Researcher: The target is a CoA-binding protein from Bacteroidota.

Target sequence: MKSTLVFGASLKPHRISHQVVKKLRSRQINTSAFGVEEGHIDGVQVITNLNNLQSVHTISLYISPPNQPEYFDQILSLNPNRVIFNPGTENPEFYKLLRAKDIEVEIACTLTMLALDLY

Starting binder sequence: MSKEEKLRSIARKAENFFDLFYELVEIFPEGIRESRRRRRRRFRRGEINREEFEEEEEEDERDERNFRKFLRPMLAEKEYDIRKMLRRVQ

Backbone model:
């Protein structure tokens, strides 16, 4: 089971990162959510602080490249098996850091992967 | 995997994809409409000022632009790919 952190989760239902949390839960995947505003999405708590986060297999990234550098060290220290760069989040500088630690970089839409059983 | 098993797998993936596609294209316009209704109500009640009203409108415009630019065309492309898979197995 590929436990997943949605990095950049939104409480707004029309945002893709919100729908990703819902879809992961409908697939019974262990799901954590980190974002700028605390709340809940289908029983998943959206947290604003990563200090107590359990280890995860996958990070699904929904933050834009200019906002990513402040999180490089935290994401690397979580040491996931892979980081998925969803559309609009692609960042070759971050790929280099992840690949240097043998973290898989996947450039894909998480919702599509879930819908097509490619996750 | 037998041909029958392959057909069932493709059909399931196609159903999942169509469900996702229809959910997203219905959810997004309703979310924007609700955001606009709530903003007008809050402005009428004096809960936000003109500057806050305009800032929230700009946020909604960005969300609409992002949806149109990235999500909807990508979902349509995946729909096309699934239809190609179905054609291969008739």
């Amino acid at each position: 089971m590929k436990s997943t952190l949605v990095f950049g989760a939104s409480l707004k239902p029309h945002r893709i990162s919100h729908q990703v949390v819902k879809k992961l839960r409908s697939r019974q995947i262990n799901t954590s959510a980190f974002g700028v505003e605390e709340g809940h999405i289908d029983g998943v708590q959206v947290i604003t602080n990563l200090n107590n986060l359990q280890s995860v297999h996958t990070i699904s990234l929904y933050i834009s490249p200019p906002n990513q550098p402040e999180y490089f060290d935290q994401i690397l220290s979580l040491n996931p098996n892979r980081v998925i760069f969803n559309p609009g989040t692609e960042n070759p500088e971050f790929y280099k850091l992840l690949r240097a630690k043998d973290i898989e970089v996947e450039i894909a839409c998480t919702l599509t992967m879930l819908a097509l059983d490619l996750y | 995997m037998s041909k029958e098993e392959k057909l069932r797998s493709i059909a399931r993936k196609a159903e999942n994809f169509f469900d996702l596609f229809y959910e997203l294209v219905e959810i997004f316009p309703e979310g924007i409409r609700e955001s606009r209704r709530r903003r007008r109500r809050r402005f009428r009640r004096g809960e936000i000022n003109r500057e806050e009203f305009e800032e929230e409108e700009e946020e909604d415009e960005r969300d609409e632009r992002n949806f149109r630019k990235f999500l909807r065309p990508m979902l349509a492309e995946k729909e096309y790919d699934i239809r190609k898979m179905l054609r291969r197995v008739q």

All structures and outcomes here are computed predictions, not assay measurements.

Is R39S expected to keep, gain or lose binding? The binder's R39, in helix 1, has no stable contact with the target.

Modeller: It is likely to lose binding, so the starting design remains the reference. The variant has no reliably predicted pose, and no lost contact at position 39 explains why.

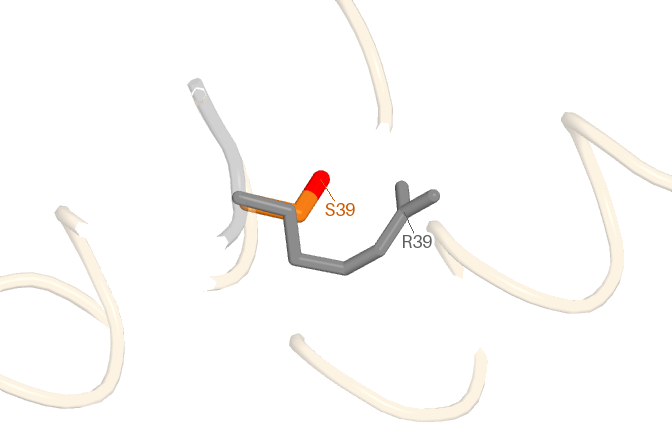
R39S overlaid on the earlier pose, with no target residue near enough to draw; close-ups show old side chains in gray, new ones in orange and target residues in blue. These views use one predicted model apiece and draw its polar contacts as dashes; the text counts only contacts that most of the models share.

Researcher: Should E77I go into affinity maturation? E77, in binder helix 2, makes no lasting target contact.

Modeller: Yes, it is predicted to boost binding and becomes the reference. I77 makes no lasting contact either. Binder F67 now meets target I16, while binder M74 and I82 leave target C109 and L116. Removing a charge may help the helix settle, but the contacts give no clear explanation.

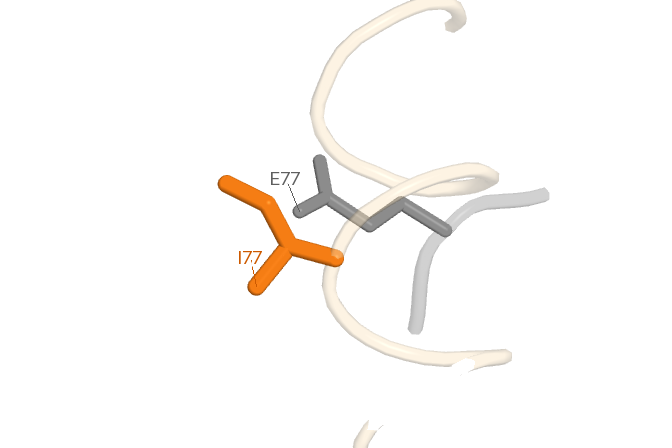
E77I, with no target residue close enough to show.

Researcher: How would the binder fare with P29T? Its P29 lies in helix 1, with no steady hold on the target.

Modeller: Likely far better, making this the new reference. T29 also stays off the target, but binder I27 gains target Q19 and binder F70 gains target P87. Some contacts go, including the salt bridge from binder R12 to target D117. Proline lacks a backbone hydrogen-bond donor, so replacing it may let helix 1 adopt a better-fitting shape.

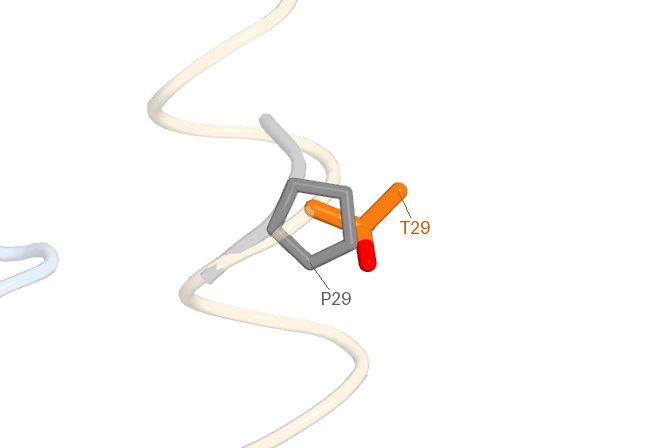
P29T, with no target residue in drawing range.

Researcher: How would binding shift with I27Q? In helix 1, I27 rests against target Q19.

Modeller: It would probably strengthen greatly, and this design becomes the reference. Q27 only grazes target P13, H14 and Q19. Elsewhere, binder F17 gains target A115, and binder M74 and I77 gain target C109. The benefit may come from the helices reseating more than from glutamine itself.

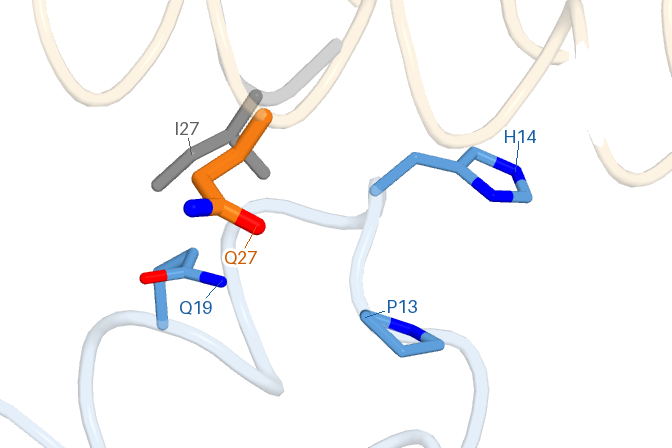
I27Q beside target P13, H14 and Q19.

Researcher: What is expected of N16Y, L20Y and F70M together? In helix 1, N16 brushes target A115 and L20 sits on target L111. In helix 2, F70 lies against target I16, P87 and C109.

Modeller: A large predicted loss of binding, so we keep the reference. No dependable pose emerges. Two bulky tyrosines might crowd the interface, and methionine gives up a flat ring in a hydrophobic patch, but the three effects cannot be separated.

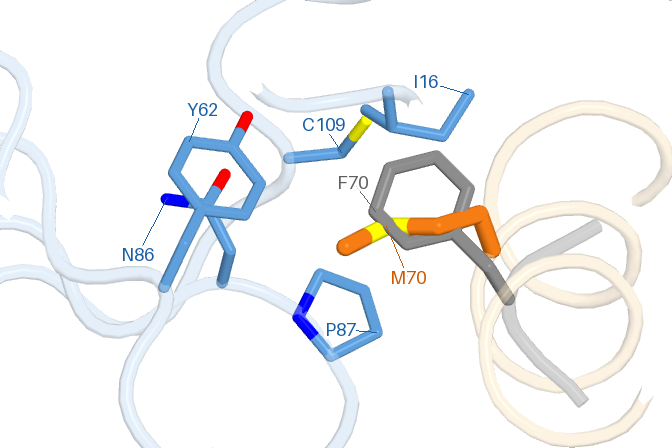
F70M among target I16, Y62, N86, P87 and C109.

Researcher: Should F70W go forward on its own? It replaces that same phenylalanine against target I16, P87 and C109.

Modeller: No, it is predicted to undermine binding severely. W70 keeps those partners and adds target L111, but binder F17 loses target A115 and binder I77 loses target A108 and C109. The larger ring probably props the helices away from their other contacts.

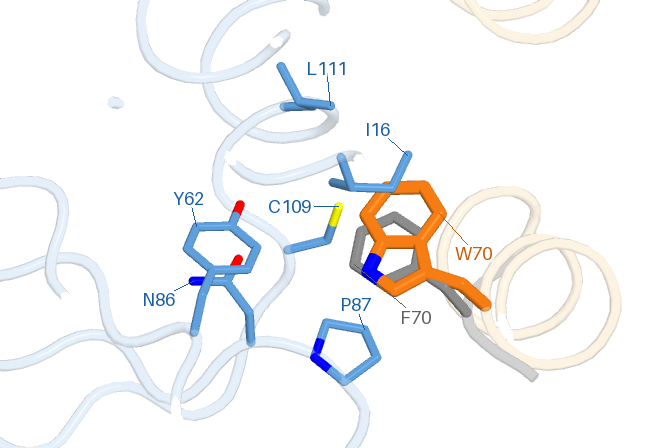
F70W with target I16, Y62, N86, P87, C109 and L111.

Researcher: How would F28A compare with the reference? F28, in helix 1, leans on target H14.

Modeller: Likely far worse. A28 hardly reaches H14. Binder L20 and D63 pick up contacts, but binder F17, M74 and I77 each lose one. A methyl group cannot cover histidine as an aromatic ring does, which suggests that F28 anchors this target loop.

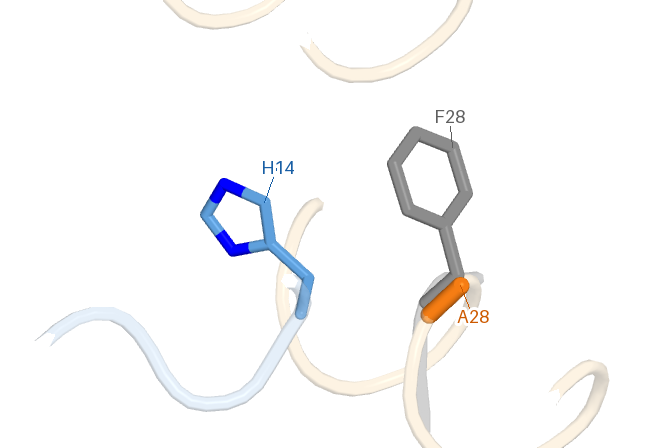
F28A next to target H14.

Researcher: What would D63F, M74L and I82V do, all in helix 2? D63 hydrogen-bonds to target H14 and forms a salt bridge with target R15. M74 touches target C109, and I82 touches target L116.

Modeller: Binding would likely weaken sharply, and no trustworthy pose is found. Phenylalanine can make neither of the aspartate's polar interactions, a plausible cause, though the two shorter hydrophobic side chains could contribute.

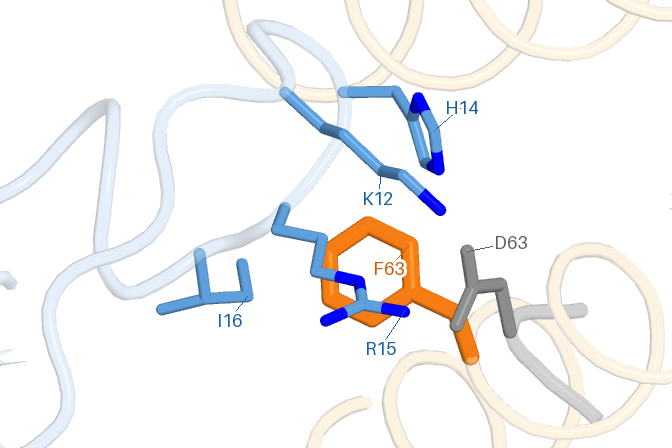
D63F overlaid on the earlier pose, near target K12, H14, R15 and I16.

Researcher: Would Q27T, S35F and K78A keep, gain or lose binding? Q27 skims target P13, H14 and Q19. S35, also in helix 1, has no stable contact, and K78 in helix 2 skims target T112 and L116.

Modeller: They are likely to gain binding, and all three enter the reference. T27 and A78 keep the same light contacts. F35 lies against target K12 and H14, and binder D63 adds a salt bridge to K12. An extra ring covering that loop is an appealing explanation, although this design does not isolate it.

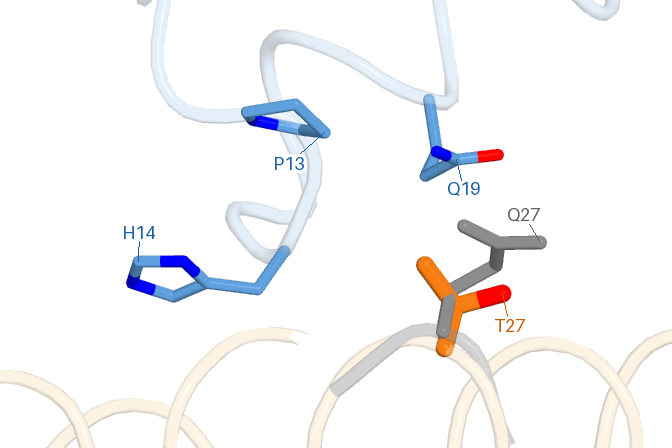
Q27T near target P13, H14 and Q19.

Researcher: Should we take on Y22D, P73A and D81N? Y22 in helix 1 has no regular target partner. In helix 2, P73 touches target P87, and D81 touches target L116 and L118.

Modeller: They are optional, as predicted binding seems unaffected, and the reference stays. D22 has no partner, A73 still meets P87, and N81 retains only L118. Binder D63 trades its bridge to target K12 for packing against target R15. These look like tolerant positions.

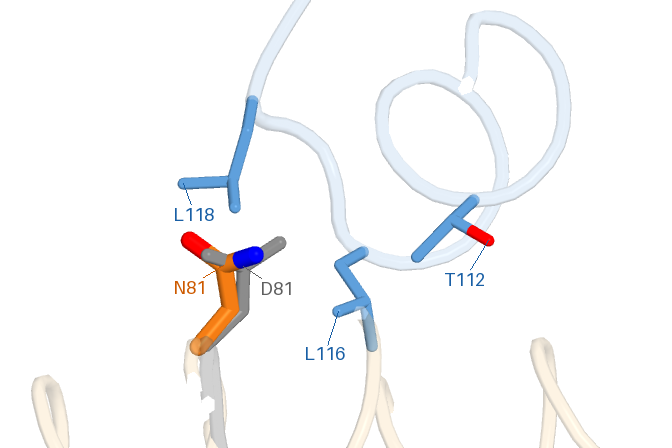
D81N beside target T112, L116 and L118.

Researcher: How would Y22D and P73A fare with R39S? Of the old residues, only P73 has a steady partner, target P87.

Modeller: Likely on par with the reference, which we retain. A73 holds P87, while D22 and S39 remain uninvolved. Binder D63 makes the same trade, and binder F70 adds target L111. The earlier penalty for R39S thus seems to depend on the surrounding sequence.

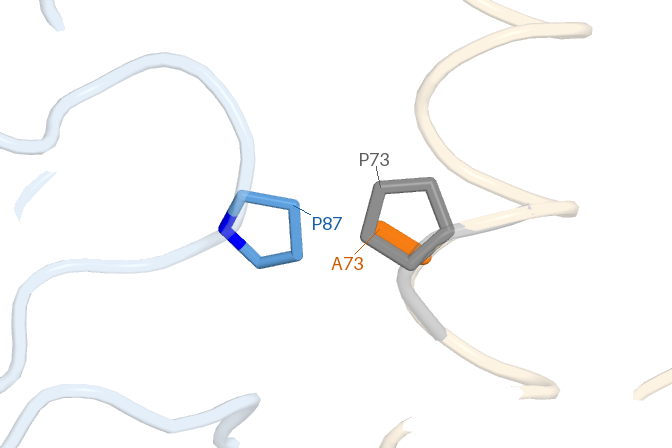
P73A against target P87.

Researcher: How would binding respond to R38N in helix 1, with F53Y and L71V in helix 2? None of the three holds a target contact in the reference.

Modeller: It would probably not shift, so they are left out. The replacements also stay clear of the target, presumably why they matter little, though binder F70 picks up target Y62.

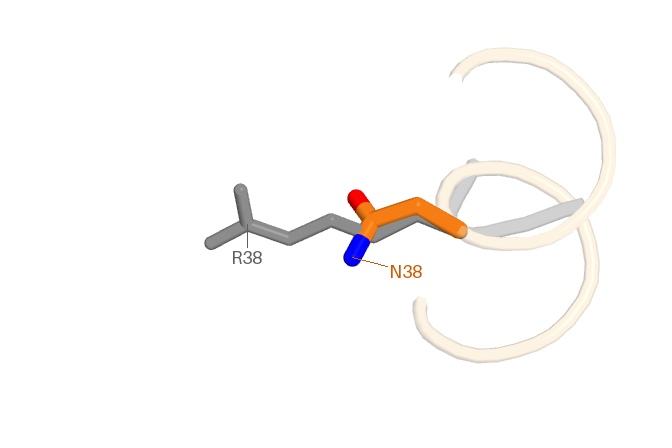
R38N, with no target residue near enough to include.

Researcher: What is expected of T27I, which restores the starting residue? T27 lightly touches target P13, H14 and Q19.

Modeller: It is likely to keep binding about level, and T27 stays. I27 settles against Q19 again with no evident cost. The large predicted gain from I27Q therefore probably depended on that earlier background, and is no general preference for a polar residue.

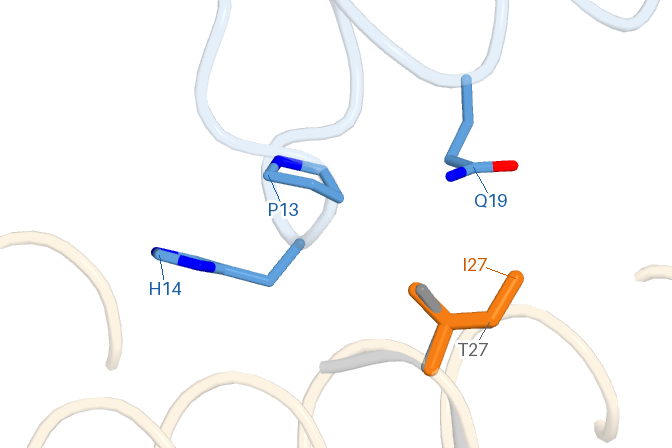
T27I alongside target P13, H14 and Q19.

Researcher: Should E23P, F67Y and A78S go forward? Binder E23, in helix 1, forms a salt bridge with target K23. In helix 2, F67 rests on target I16, and A78 grazes target T112 and L116.

Modeller: No, they are predicted to undermine binding badly. P23 loses the salt bridge, while Y67 and S78 keep their partners. Proline could also distort helix 1, and tyrosine brings a hydroxyl toward a hydrophobic contact. Either might contribute.

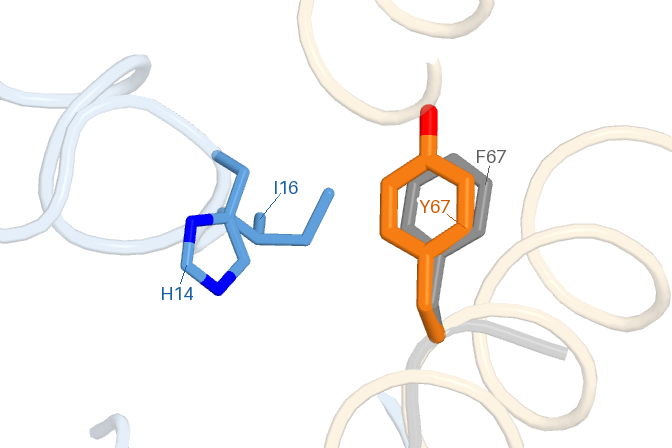
F67Y near target H14 and I16.

Researcher: How would D63E, I77W and A78K fare? D63 bridges to target K12 and R15 and hydrogen-bonds to target H14. I77 now sits on target A108, C109 and T112, while A78 brushes target T112 and L116.

Modeller: Likely worse than the reference. E63 preserves the bridges and hydrogen bond, W77 adds target I107, and K78 still makes only glancing contact. All three are larger, so crowding is possible, but the contacts do not explain the decline.

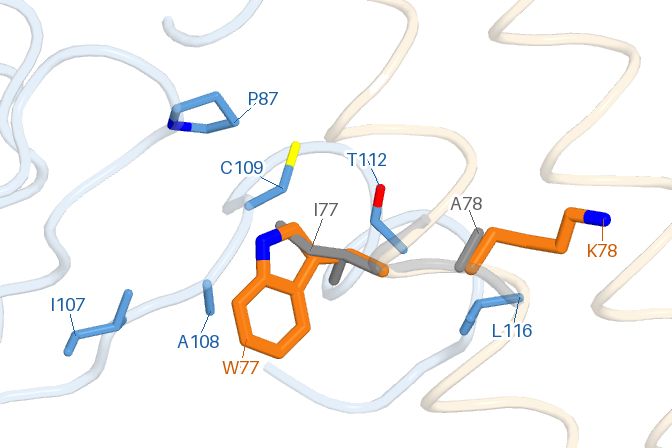
I77W and A78K with target P87, I107, A108, C109, T112 and L116.

Researcher: How would binding shift with K13R, E23K and M74Y? Binder K13, in helix 1, lies against target L116 and D117. E23 pairs with target K23, and M74 touches target C109.

Modeller: It would likely weaken, so the reference stands. R13 keeps its partners, and Y74 adds target L111 and T112, including a backbone hydrogen bond to T112. However, the salt bridge disappears. Putting a binder lysine near the target's K23 may outweigh the added packing.

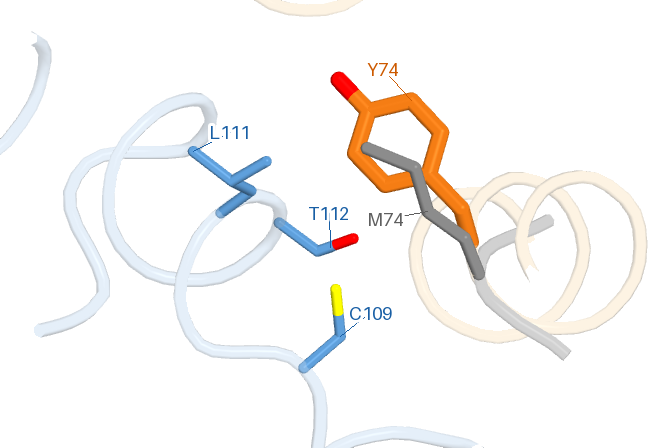
M74Y beside target C109, L111 and T112.

Researcher: Would F17Y, E23F and F70Y keep, gain or lose binding? F17, in helix 1, covers target T112 and A115. E23 bridges to target K23, and F70 contacts target I16, P87 and C109.

Modeller: They are likely to lose binding and are dropped. Both tyrosines keep their partners, but F23 meets target Q19 instead, and binder L20 loses target K23. Each design replacing E23 has fared worse, which points to the salt bridge, although burying the new hydroxyls may cost something too.

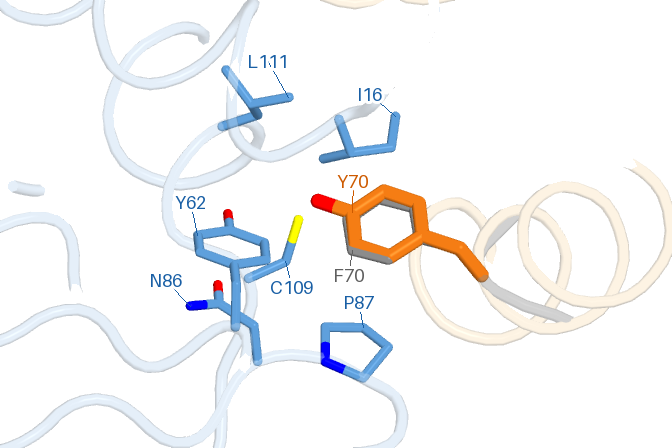
F70Y among target I16, Y62, N86, P87, C109 and L111.

Researcher: Should P73A go forward alone? P73 rests against target P87.

Modeller: It is optional, with predicted binding about unchanged, and we keep P73. Alanine preserves the contact, so a small nonpolar group seems sufficient. Binder D63 again swaps its target K12 bridge for packing on target R15, and binder M74 adds target L111.

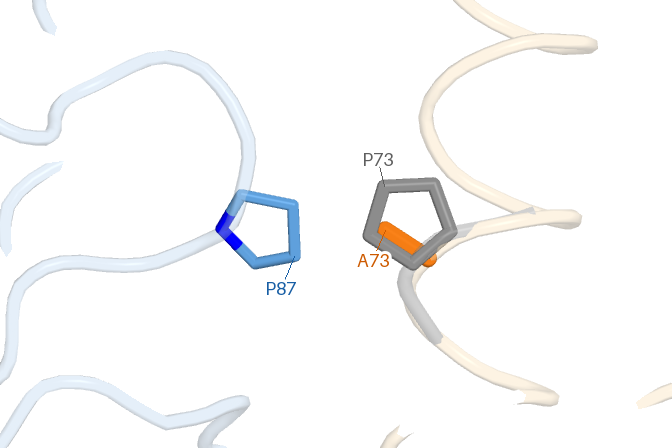
P73A next to target P87.

Researcher: How would E15Q compare? E15, in helix 1, has no persistent target contact.

Modeller: Likely on par with the reference, so it is not adopted. Q15 has no partner either, and this charge appears to matter little.

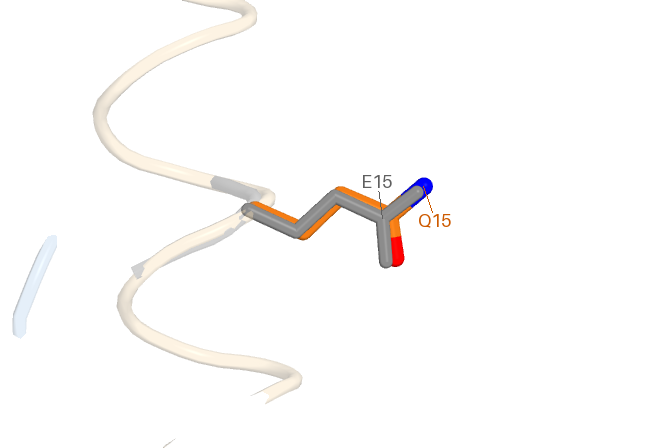
E15Q, with no target residue within drawing distance.

Researcher: Which design comes out best, and what does this target want?

Modeller: The best carries I27T, P29T, S35F, E77I and K78A relative to the start. It is predicted to bind far better, with a confidently modelled interface.

Final binder sequence: MSKEEKLRSIARKAENFFDLFYELVETFTEGIREFRRRRRRRFRRGEINREEFEEEEEEDERDERNFRKFLRPMLAIAEYDIRKMLRRVQ

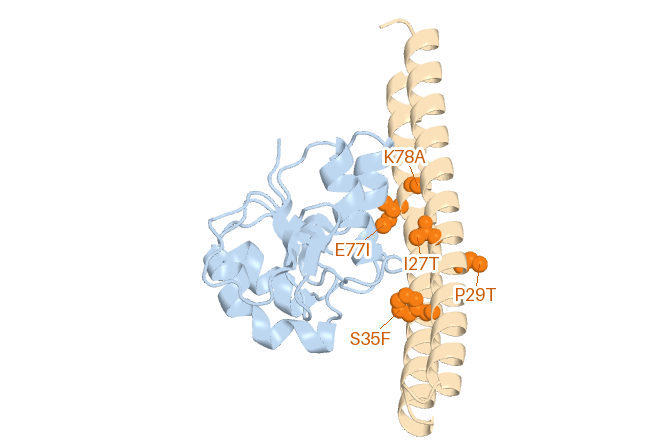
The final complex, with the target pale blue, the binder pale orange and side chains that differ from the start as orange spheres.

Modeller: The predictions favor hydrophobic cover around target H14, from binder F28, I32 and F35, with the ring at 28 best supported. They also favor acids facing the target's basic residues: binder E59 and D63 for K12 and R15, and binder E23 for K23.

The nonpolar surface seems to want a close fit. Binder F70 suits target I16, P87 and C109, with binder L24 and F67 also on I16. Binder M74 and I77 cover the area around target C109, while binder F17, L20, I82 and M85 line the target helix from L111 to L116.

The predictions argue against tryptophan at binder position 70, alanine at 28 and proline at 29. Less certainly, since other mutations came along, they discourage removing the acids at 23 and 63 or enlarging 74 and 77. Binder positions 15 and 73 appear forgiving, and extra contacts alone do not promise stronger predicted binding.